# Shaping a nanobody against an Ignavibacteria nucleotidyltransferase domain

The site on this target mixes oily side chains with lysines, polar groups and stretches of backbone, spread over helices and short strands. A binder has to cover the hydrophobic parts without stranding polar groups away from water. The target is a polymerase beta nucleotidyltransferase domain-containing protein from unclassified Ignavibacteria, possibly just one domain of it, and the binder is a 113-residue nanobody. All structures and outcomes here are computed predictions, and none comes from an assay.

Target sequence: MNEIGKLKLKITKVLESREDLVFAYLFGSRVKDCIRFGSDLDLALYFKTDPDILEIGGLVTQLELTVDIKIDIIKLNELPIQNPVLAYNILSEGILLFCKDITLANNYKKETLVGYFDFQPMHEKFNKRFLERLTTNNFAR

Starting nanobody: QVQLQESGGGLVQPGGSLRLSCAASGTSYISFNMGWYRQAPGKERELVASIRNGFFIKYAESVEGRFTISRDNVKNTLYLQMNSLKPEDTAMYYCRDEFTDSWGQGTQVTVSS

Folding the sequences together gives this model.
């Protein structure tokens, strides 16, 4: 397992151990670029209950001490409404680190796709093809 | 530490079908980023199909429409349904956990008359 895989597992272990988190994504810049060039490592977190800013700041500090990389955290909970393009990009191009509630994650995916389609002008043909691909890609029950 | 075990390979005639399986073990870890790769003799290993984040699927152009990747999260098992097999699909097929960059030992698929 390479350095990037080890880094992802360290981050995942810290995040998964927290009872207030349901699932998390790694997104944005390539992880090796964060190590070499000092870019932030971008994490997107889904919380059971709405965290306050001190809770997020404490988590950033804990992660930065663990991995020695600058950490930026985005809350996923309302992101499909607040920034549907970013929410879609996180789900489609990011890396799912863990998931404690597969039903909730599947519902979040549906909410994200609805928000994305409402925001983006798309042909009905593209929408049908895209939905067909998603309906054949099941999260395990 | 993720352990991957492929099965389901074999000898099949052109136009036939096979279903490959990859059982992932490593305690409670659920691998959401997995793929199938293949390597023919003398060639580099190439992507066949992948699942990203448990639901975004990508296929190599050469297999799209014929192969179907799927995952059973309860069994922590990745599948590759291969239909309409061609001689050029002959290769060693490998399962990969993209998150940890872990590989299985591979299963041979041979398509010949």
């Amino acid at each position: 397992m390479n350095e990037i895989g080890k880094l992802k597992l360290k981050i995942t272990k810290v995040l998964e151990s927290r009872e207030d988190l349901v699932f998390a994504y790694l997104f944005g810049s390539r992880v090796k670029d964060c190590i070499r060039f000092g870019s932030d490592l971008d994490l997107a977190l889904y919380f059971k209950t709405d965290p306050d800013i001190l809770e997020i700041g404490g988590l950033v500090t804990q992660l930065e001490l663990t991995v020695d990389i600058k950490i930026d955290i985005i809350k996923l909970n309302e992101l499909p409404i607040q920034n549907p393009v970013l929410a879609y990009n996180i789900l489609s191009e990011g890396i799912l680190l863990f998931c404690k509630d597969i039903t909730l994650a599947n519902n979040y995916k549906k909410e994200t796709l609805v928000g994305y389609f409402d925001f983006q002008p798309m042909h009905e043909k593209f929408n049908k093809r895209f939905l067909e691909r998603l309906t054949t890609n099941n999260f395990a029950r | 530490q993720v352990q991957l075990q492929e099965s389901g390979g074999g000898l099949v005639q052109p136009g036939g079908s096979l279903r490959l399986s990859c059982a992932a073990s490593g305690t409670s870890y659920i691998s959401f980023n997995m793929g199938w790769y293949r390597q023919a003799p003398g060639k580099e290993r190439e992507l066949v199909a992948s699942i990203r984040n448990g639901f975004f699927i990508k296929y190599a152009e050469s297999v799209e429409g014929r192969f179907t990747i799927s995952r059973d999260n309860v069994k922590n098992t990745l599948y590759l349904q291969m239909n309409s097999l061609k001689p050029e699909d002959t290769a060693m097929y490998y399962c990969r956990d993209e998150f940890t960059d872990s590989w299985g030992q591979g299963t041979q698929v041979t398509v010949s008359s």

Residues are numbered sequentially along each chain, not by an antibody scheme. Each mutant is built on and compared with the incumbent, the best design so far. The first incumbent is the starting nanobody, which has no reliably predicted placement on the target.

## The CDR3 and CDR2 loops

With methionine in place of both Phe99 and Thr100 in CDR3, the nanobody is expected to be an equally strong binder. The flexible, nonpolar side chains do not settle it on the target, so there are no contacts to compare, and the incumbent stays.

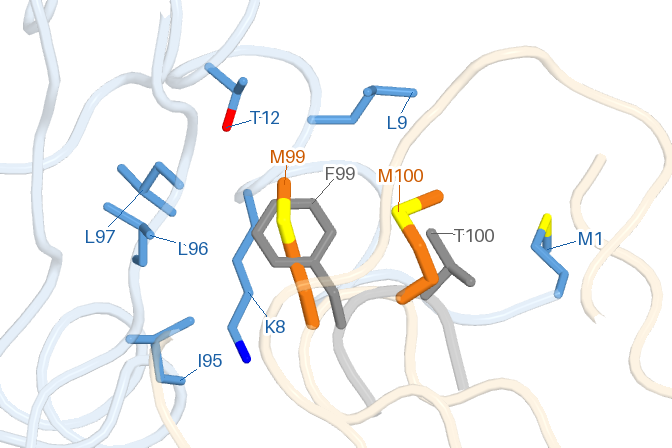
Methionine in place of Phe99 and Thr100, with target Lys8, Leu9 and Ile95; in close-ups, old side chains are gray, new ones orange and target residues blue. The close-ups each come from a single predicted structure, whose polar contacts are dashed; the text follows the consensus of the predictions, so the two can differ.

In CDR2, leucine in place of Phe55 and tryptophan in place of Ile57 leave the expected binding about the same. One hydrophobic side chain shrinks and the other grows, but the placement remains uncertain and neither swap is kept.

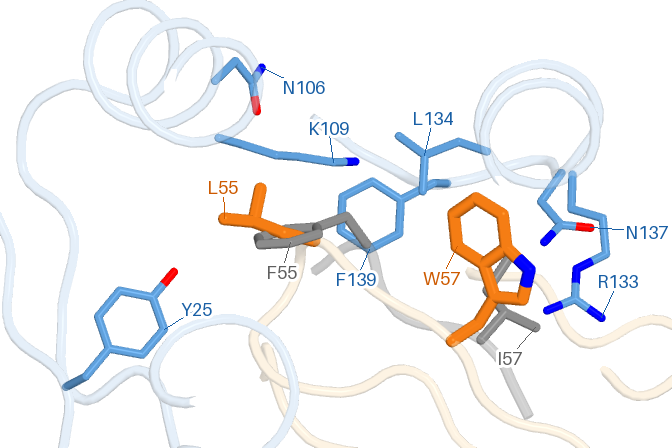
Leucine in place of Phe55 and tryptophan in place of Ile57, with target Tyr25, Asn106 and Lys109.

Serine in place of Asn53 and lysine in place of Phe56 give a mutant that is expected to be a weaker binder. Trading an aromatic ring for a charge may remove useful hydrophobic surface from CDR2, though no dependable model of the complex supports this.

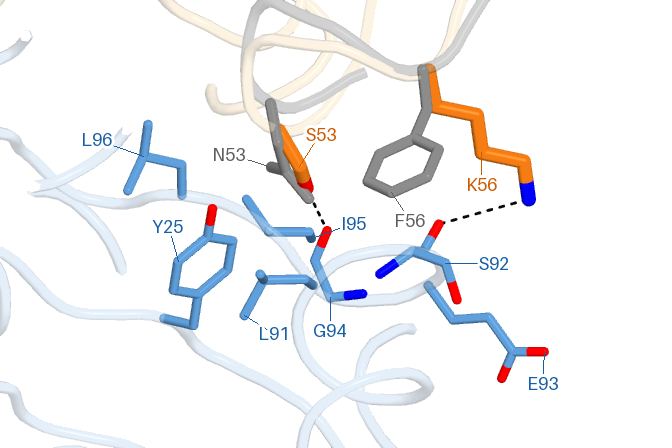
Serine in place of Asn53 and lysine in place of Phe56, with target Tyr25, Leu91 and Ser92.

## CDR2 and its neighboring loops

Tryptophan in place of Phe32 in CDR1, paired with threonine in place of Ile57 in CDR2, is expected to make neither a stronger nor a weaker binder. The larger ring and the smaller, more polar side chain yield no defined interface, and both are dropped.

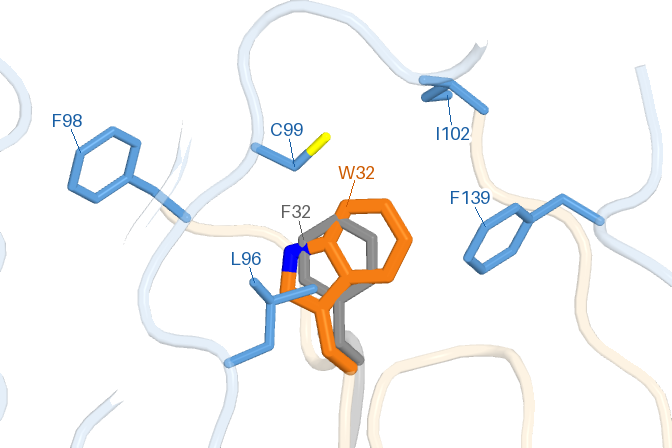
Tryptophan in place of Phe32, with target Leu96, Phe98 and Cys99.

A weaker binder is expected from tyrosine in place of Arg52 and threonine in place of Phe56. This is another setback for a mutant lacking the ring at 56. CDR2 also loses a positive charge, however, and without trustworthy contacts the two effects cannot be separated.

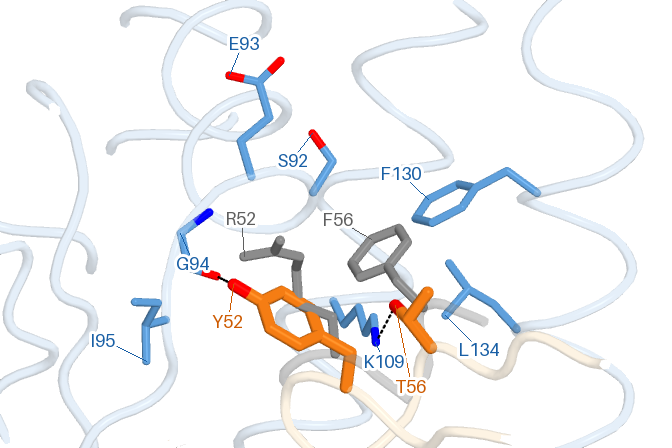
Tyrosine in place of Arg52 and threonine in place of Phe56, with target Glu93, Gly94 and Lys109.

With tyrosine in place of Ile51 and tryptophan in place of Phe55, predicted binding is essentially unchanged. The added aromatic bulk in CDR2 does not fix the nanobody in one position, and the incumbent stays.

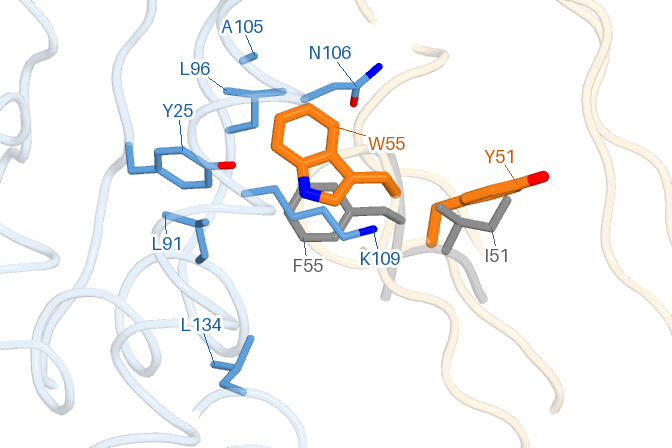
Tyrosine in place of Ile51 and tryptophan in place of Phe55, with target Leu96, Asn106 and Lys109.

The mutant with histidine in place of Phe55 and aspartate in place of Phe99 is expected to be a weaker binder. CDR2 and CDR3 each give up a hydrophobic ring for a polar group that is costlier to bury. That is a plausible cause, but the placement is too uncertain to show it.

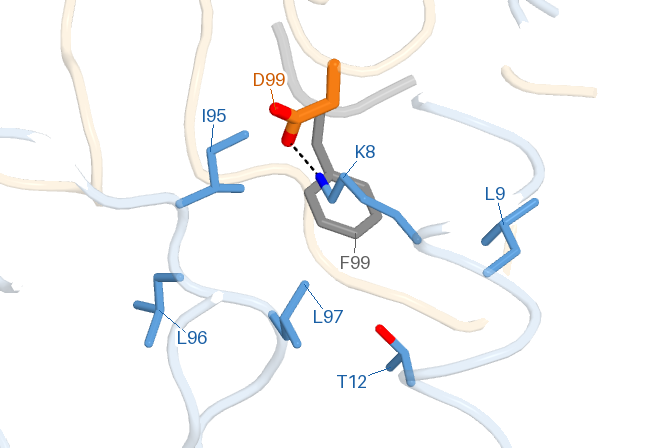
Aspartate in place of Phe99, with target Lys8, Leu9, Ile95 and Leu97.

## CDR3 and CDR1

Leucine in place of Ser31 in CDR1 and glutamate in place of Asp101 in CDR3 give what is expected to be a comparable binder. Glutamate carries the same charge one carbon farther out, but no reliable contacts emerge and the pair is set aside.

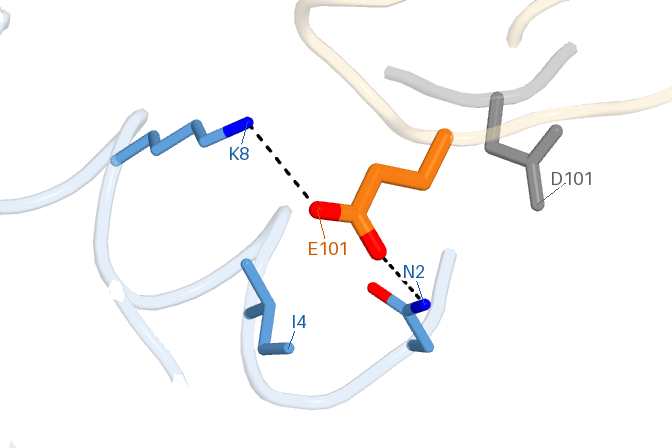
Glutamate in place of Asp101, with target Asn2, Ile4 and Lys8.

With arginine in place of Phe99 and isoleucine in place of Thr100, the nanobody is expected to be a weaker binder. Its placement is still unresolved. Charges of both signs at 99 have now appeared in weaker mutants, which suggests a preference for a nonpolar side chain, although each came with a second swap.

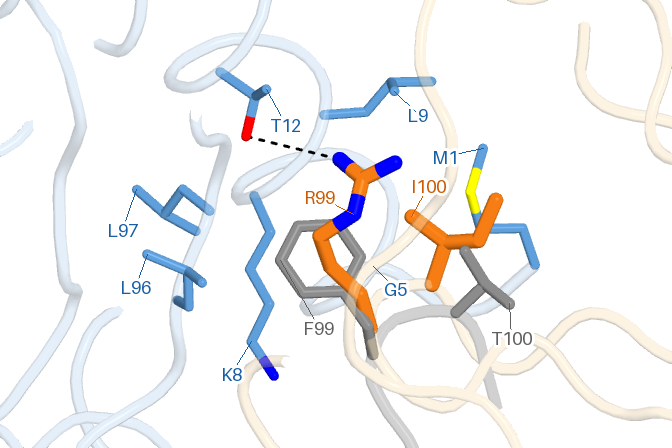
Arginine in place of Phe99 and isoleucine in place of Thr100, with target Gly5, Lys8 and Leu9.

Methionine in place of Phe99 together with glutamate in place of Asp101 is expected to make a stronger binder. This mutant becomes the incumbent and is the first with a well-defined modelled interface. Its Met99 lies against the target's Lys8, Leu9 and Thr12 on a helix and Ile95 and Leu97 on a strand, while its backbone hydrogen-bonds to Lys8. Its Glu101 forms a salt bridge with that lysine, hydrogen-bonds to target Asn2 and rests against Ile4.

Methionine can probably bend to fit between helix and strand, while glutamate has the reach to meet the lysine. Each swap made little difference with another partner, so the gain seems to depend on the combination.

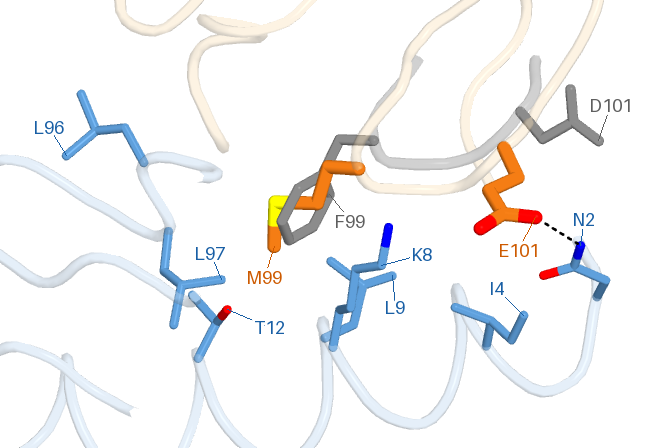
Methionine in place of Phe99 and glutamate in place of Asp101, with target Asn2, Lys8, Leu9 and Leu97.

## The target strand around Leu96

Aspartate in place of Asn33 in CDR1, with phenylalanine in place of Met99, is expected to produce a far weaker binder. The defined placement disappears and the incumbent stays. Its Asn33 sits against target Ile95 and hydrogen-bonds to the backbone of Leu96. Aspartate has nearly the same shape, but adds a charge and lacks the amide's hydrogen-bond donor. The rigid ring at 99 may also fit poorly where methionine lay, so either swap could be responsible.

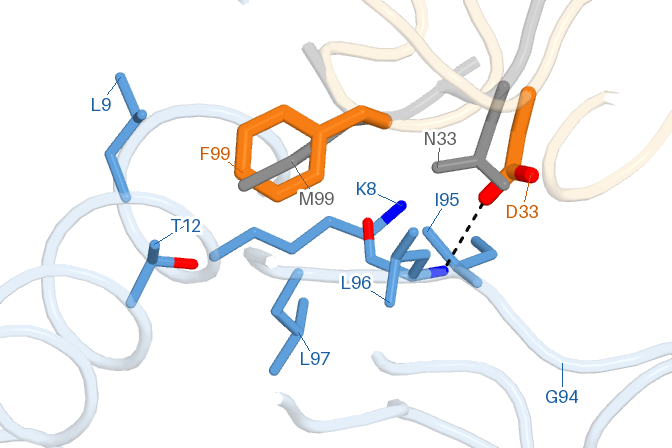
Aspartate in place of Asn33 and phenylalanine in place of Met99, with target Lys8, Ile95 and Leu96.

Leucine in place of Phe32 and glycine in place of Asn53 give a mutant expected to be a stronger binder, and both are carried forward. Previously, the nanobody's Phe32 contacted target Leu96 and Cys99, while its Asn53 touched Tyr25 and made hydrogen bonds involving backbone atoms with Leu91 and Lys109. The two smaller residues only graze target Leu96.

The local contacts therefore do not explain the gain. The nanobody shifts on the target, and less bulk, or glycine's backbone freedom, may let it settle better overall.

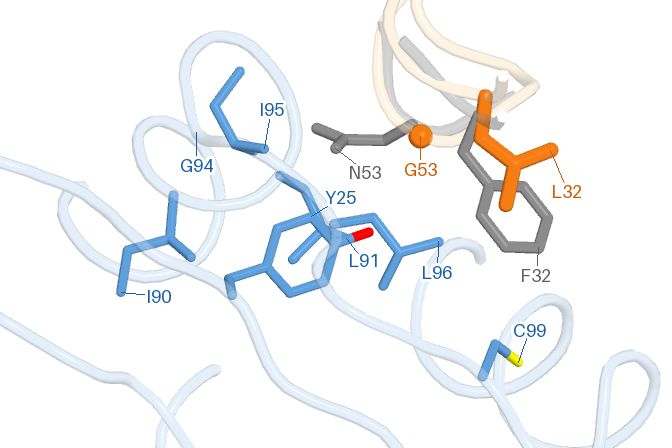
Leucine in place of Phe32 and glycine in place of Asn53, with target Tyr25, Leu91, Leu96 and Cys99.

A far weaker binder is expected with glutamine in place of Asn33 and leucine in place of Phe55, and neither is kept. Gln33 touches target Ile95 and Leu96 but loses asparagine's hydrogen bond to the Leu96 backbone. Leu55 keeps phenylalanine's contact with target Lys109, adds Asn106 and hydrogen-bonds to Lys109 through its backbone. The nanobody's Met99 picks up a backbone hydrogen bond to target Lys8 but leaves Leu9 and Thr12.

Glutamine's extra carbon may carry the amide past its partner. Both mutants that replace Asn33 fare much worse, which points to that residue, though neither isolates it.

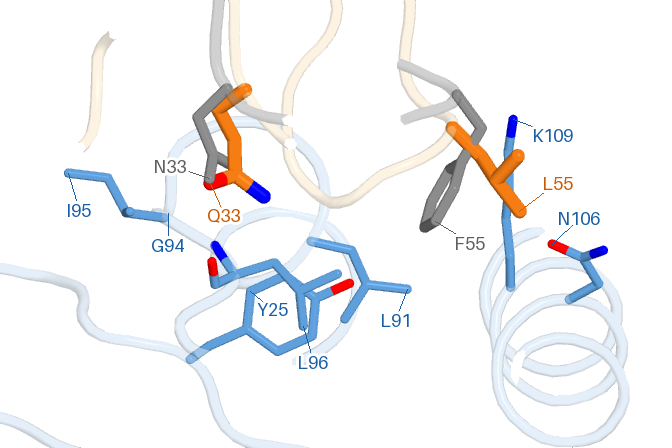
Glutamine in place of Asn33 and leucine in place of Phe55, with target Ile95, Leu96 and Lys109.

## The target helices

With glutamine in place of Ser31 and tryptophan in place of Phe56, the nanobody is expected to be a stronger binder, and this becomes the incumbent. Position 31 has no lasting target contact before or after. Trp56 meets the same helical target residues as phenylalanine did: Tyr88, Leu91, Ser92, Lys109 and Leu113. Its broader ring may cover this largely nonpolar patch more fully, though a contribution from Gln31 cannot be excluded.

Elsewhere, the nanobody's Leu32 reaches target Phe98, and its Phe55 gains contact with Ile102 and a backbone hydrogen bond to Lys109. Its Met99 loses touch with target Thr12.

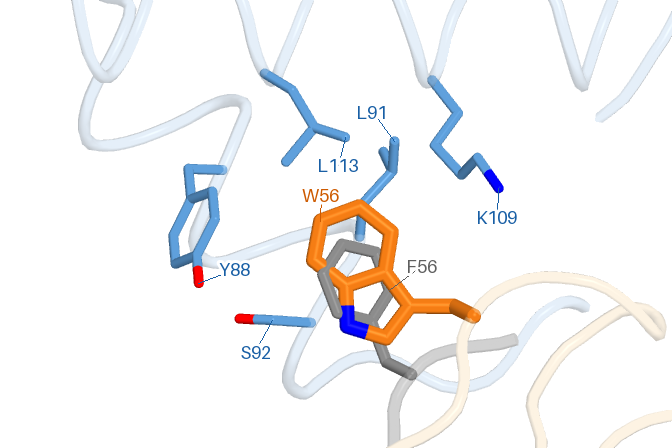
Tryptophan in place of Phe56, with target Tyr88, Leu91, Ser92, Lys109 and Leu113.

Valine in place of Ile30 in CDR1 and methionine in place of Thr100 in CDR3 are expected to give a stronger binder, and both are kept. Neither residue at 30 holds a target contact. Thr100 only brushed target Asn2, Gly5 and Leu9, whereas Met100 lies firmly against Gly5 and Leu9, and the neighboring Met99 gives up target Leu97.

Glycine leaves an opening on a helix surface that a long nonpolar side chain can fill, so Met100 is the likelier contributor. It brought no gain in the first mutant, perhaps because that design lacked Glu101 and had no settled interface.

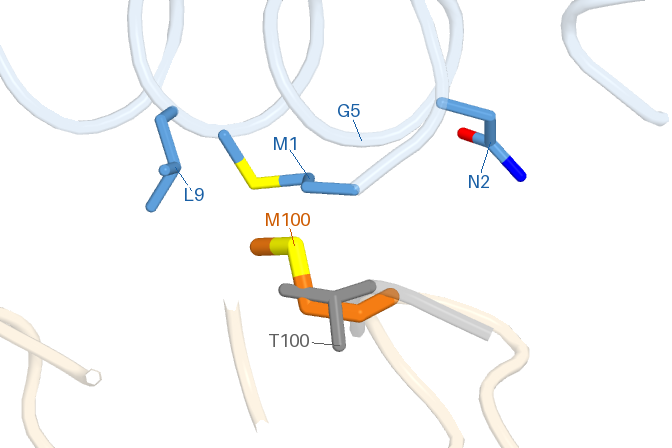
Methionine in place of Thr100, with target Met1, Asn2, Gly5 and Leu9.

## The whole interface

This last incumbent is the best design overall. It has a confidently modelled interface and is expected to be a far stronger binder than the start. It carries Val30, Gln31, Leu32, Gly53, Trp56, Met99, Met100 and Glu101.

Final nanobody: QVQLQESGGGLVQPGGSLRLSCAASGTSYVQLNMGWYRQAPGKERELVASIRGGFWIKYAESVEGRFTISRDNVKNTLYLQMNSLKPEDTAMYYCRDEMMESWGQGTQVTVSS

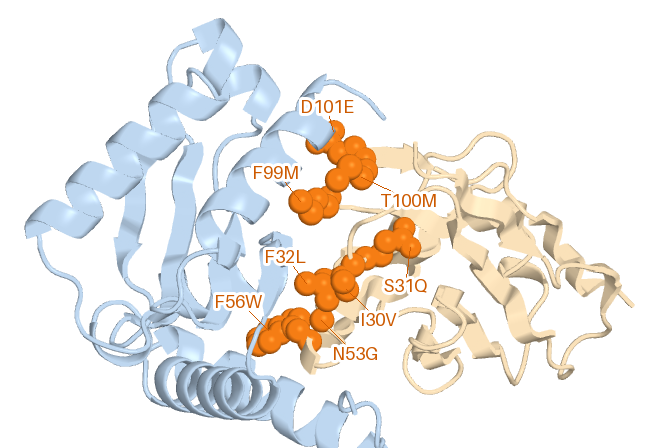
The final complex, with the target pale blue, the nanobody pale orange and side chains that differ from the start as orange spheres.

## What the target asks of a binder

At the target's first helix, the predictions favor flexible nonpolar side chains next to a long acidic one. The nanobody's Met99 covers target Lys8, Leu9 and Ile95, its Met100 covers Gly5 and Leu9, and its Glu101 pairs with Lys8. Its Tyr29 also rests on target Leu9.

Along the target's strand, they favor a short neutral amide at binder position 33 to bond with the Leu96 backbone, with modest bulk nearby in Leu32 and Gly53. On the later helices they favor aromatic rings: the nanobody's Trp56 over target Tyr88, Leu91 and Leu113, and its Phe55 against Ile102, Ala105, Asn106 and Lys109. The nanobody's Arg52 adds a hydrogen bond to the backbone of target Gly94, and its Lys58 a salt bridge with Glu93.

The predictions disfavor charge at binder position 99, polar replacements for the rings at 55 and 56, and a charged or longer residue at 33. Every swap came in a pair, so these preferences remain inferences.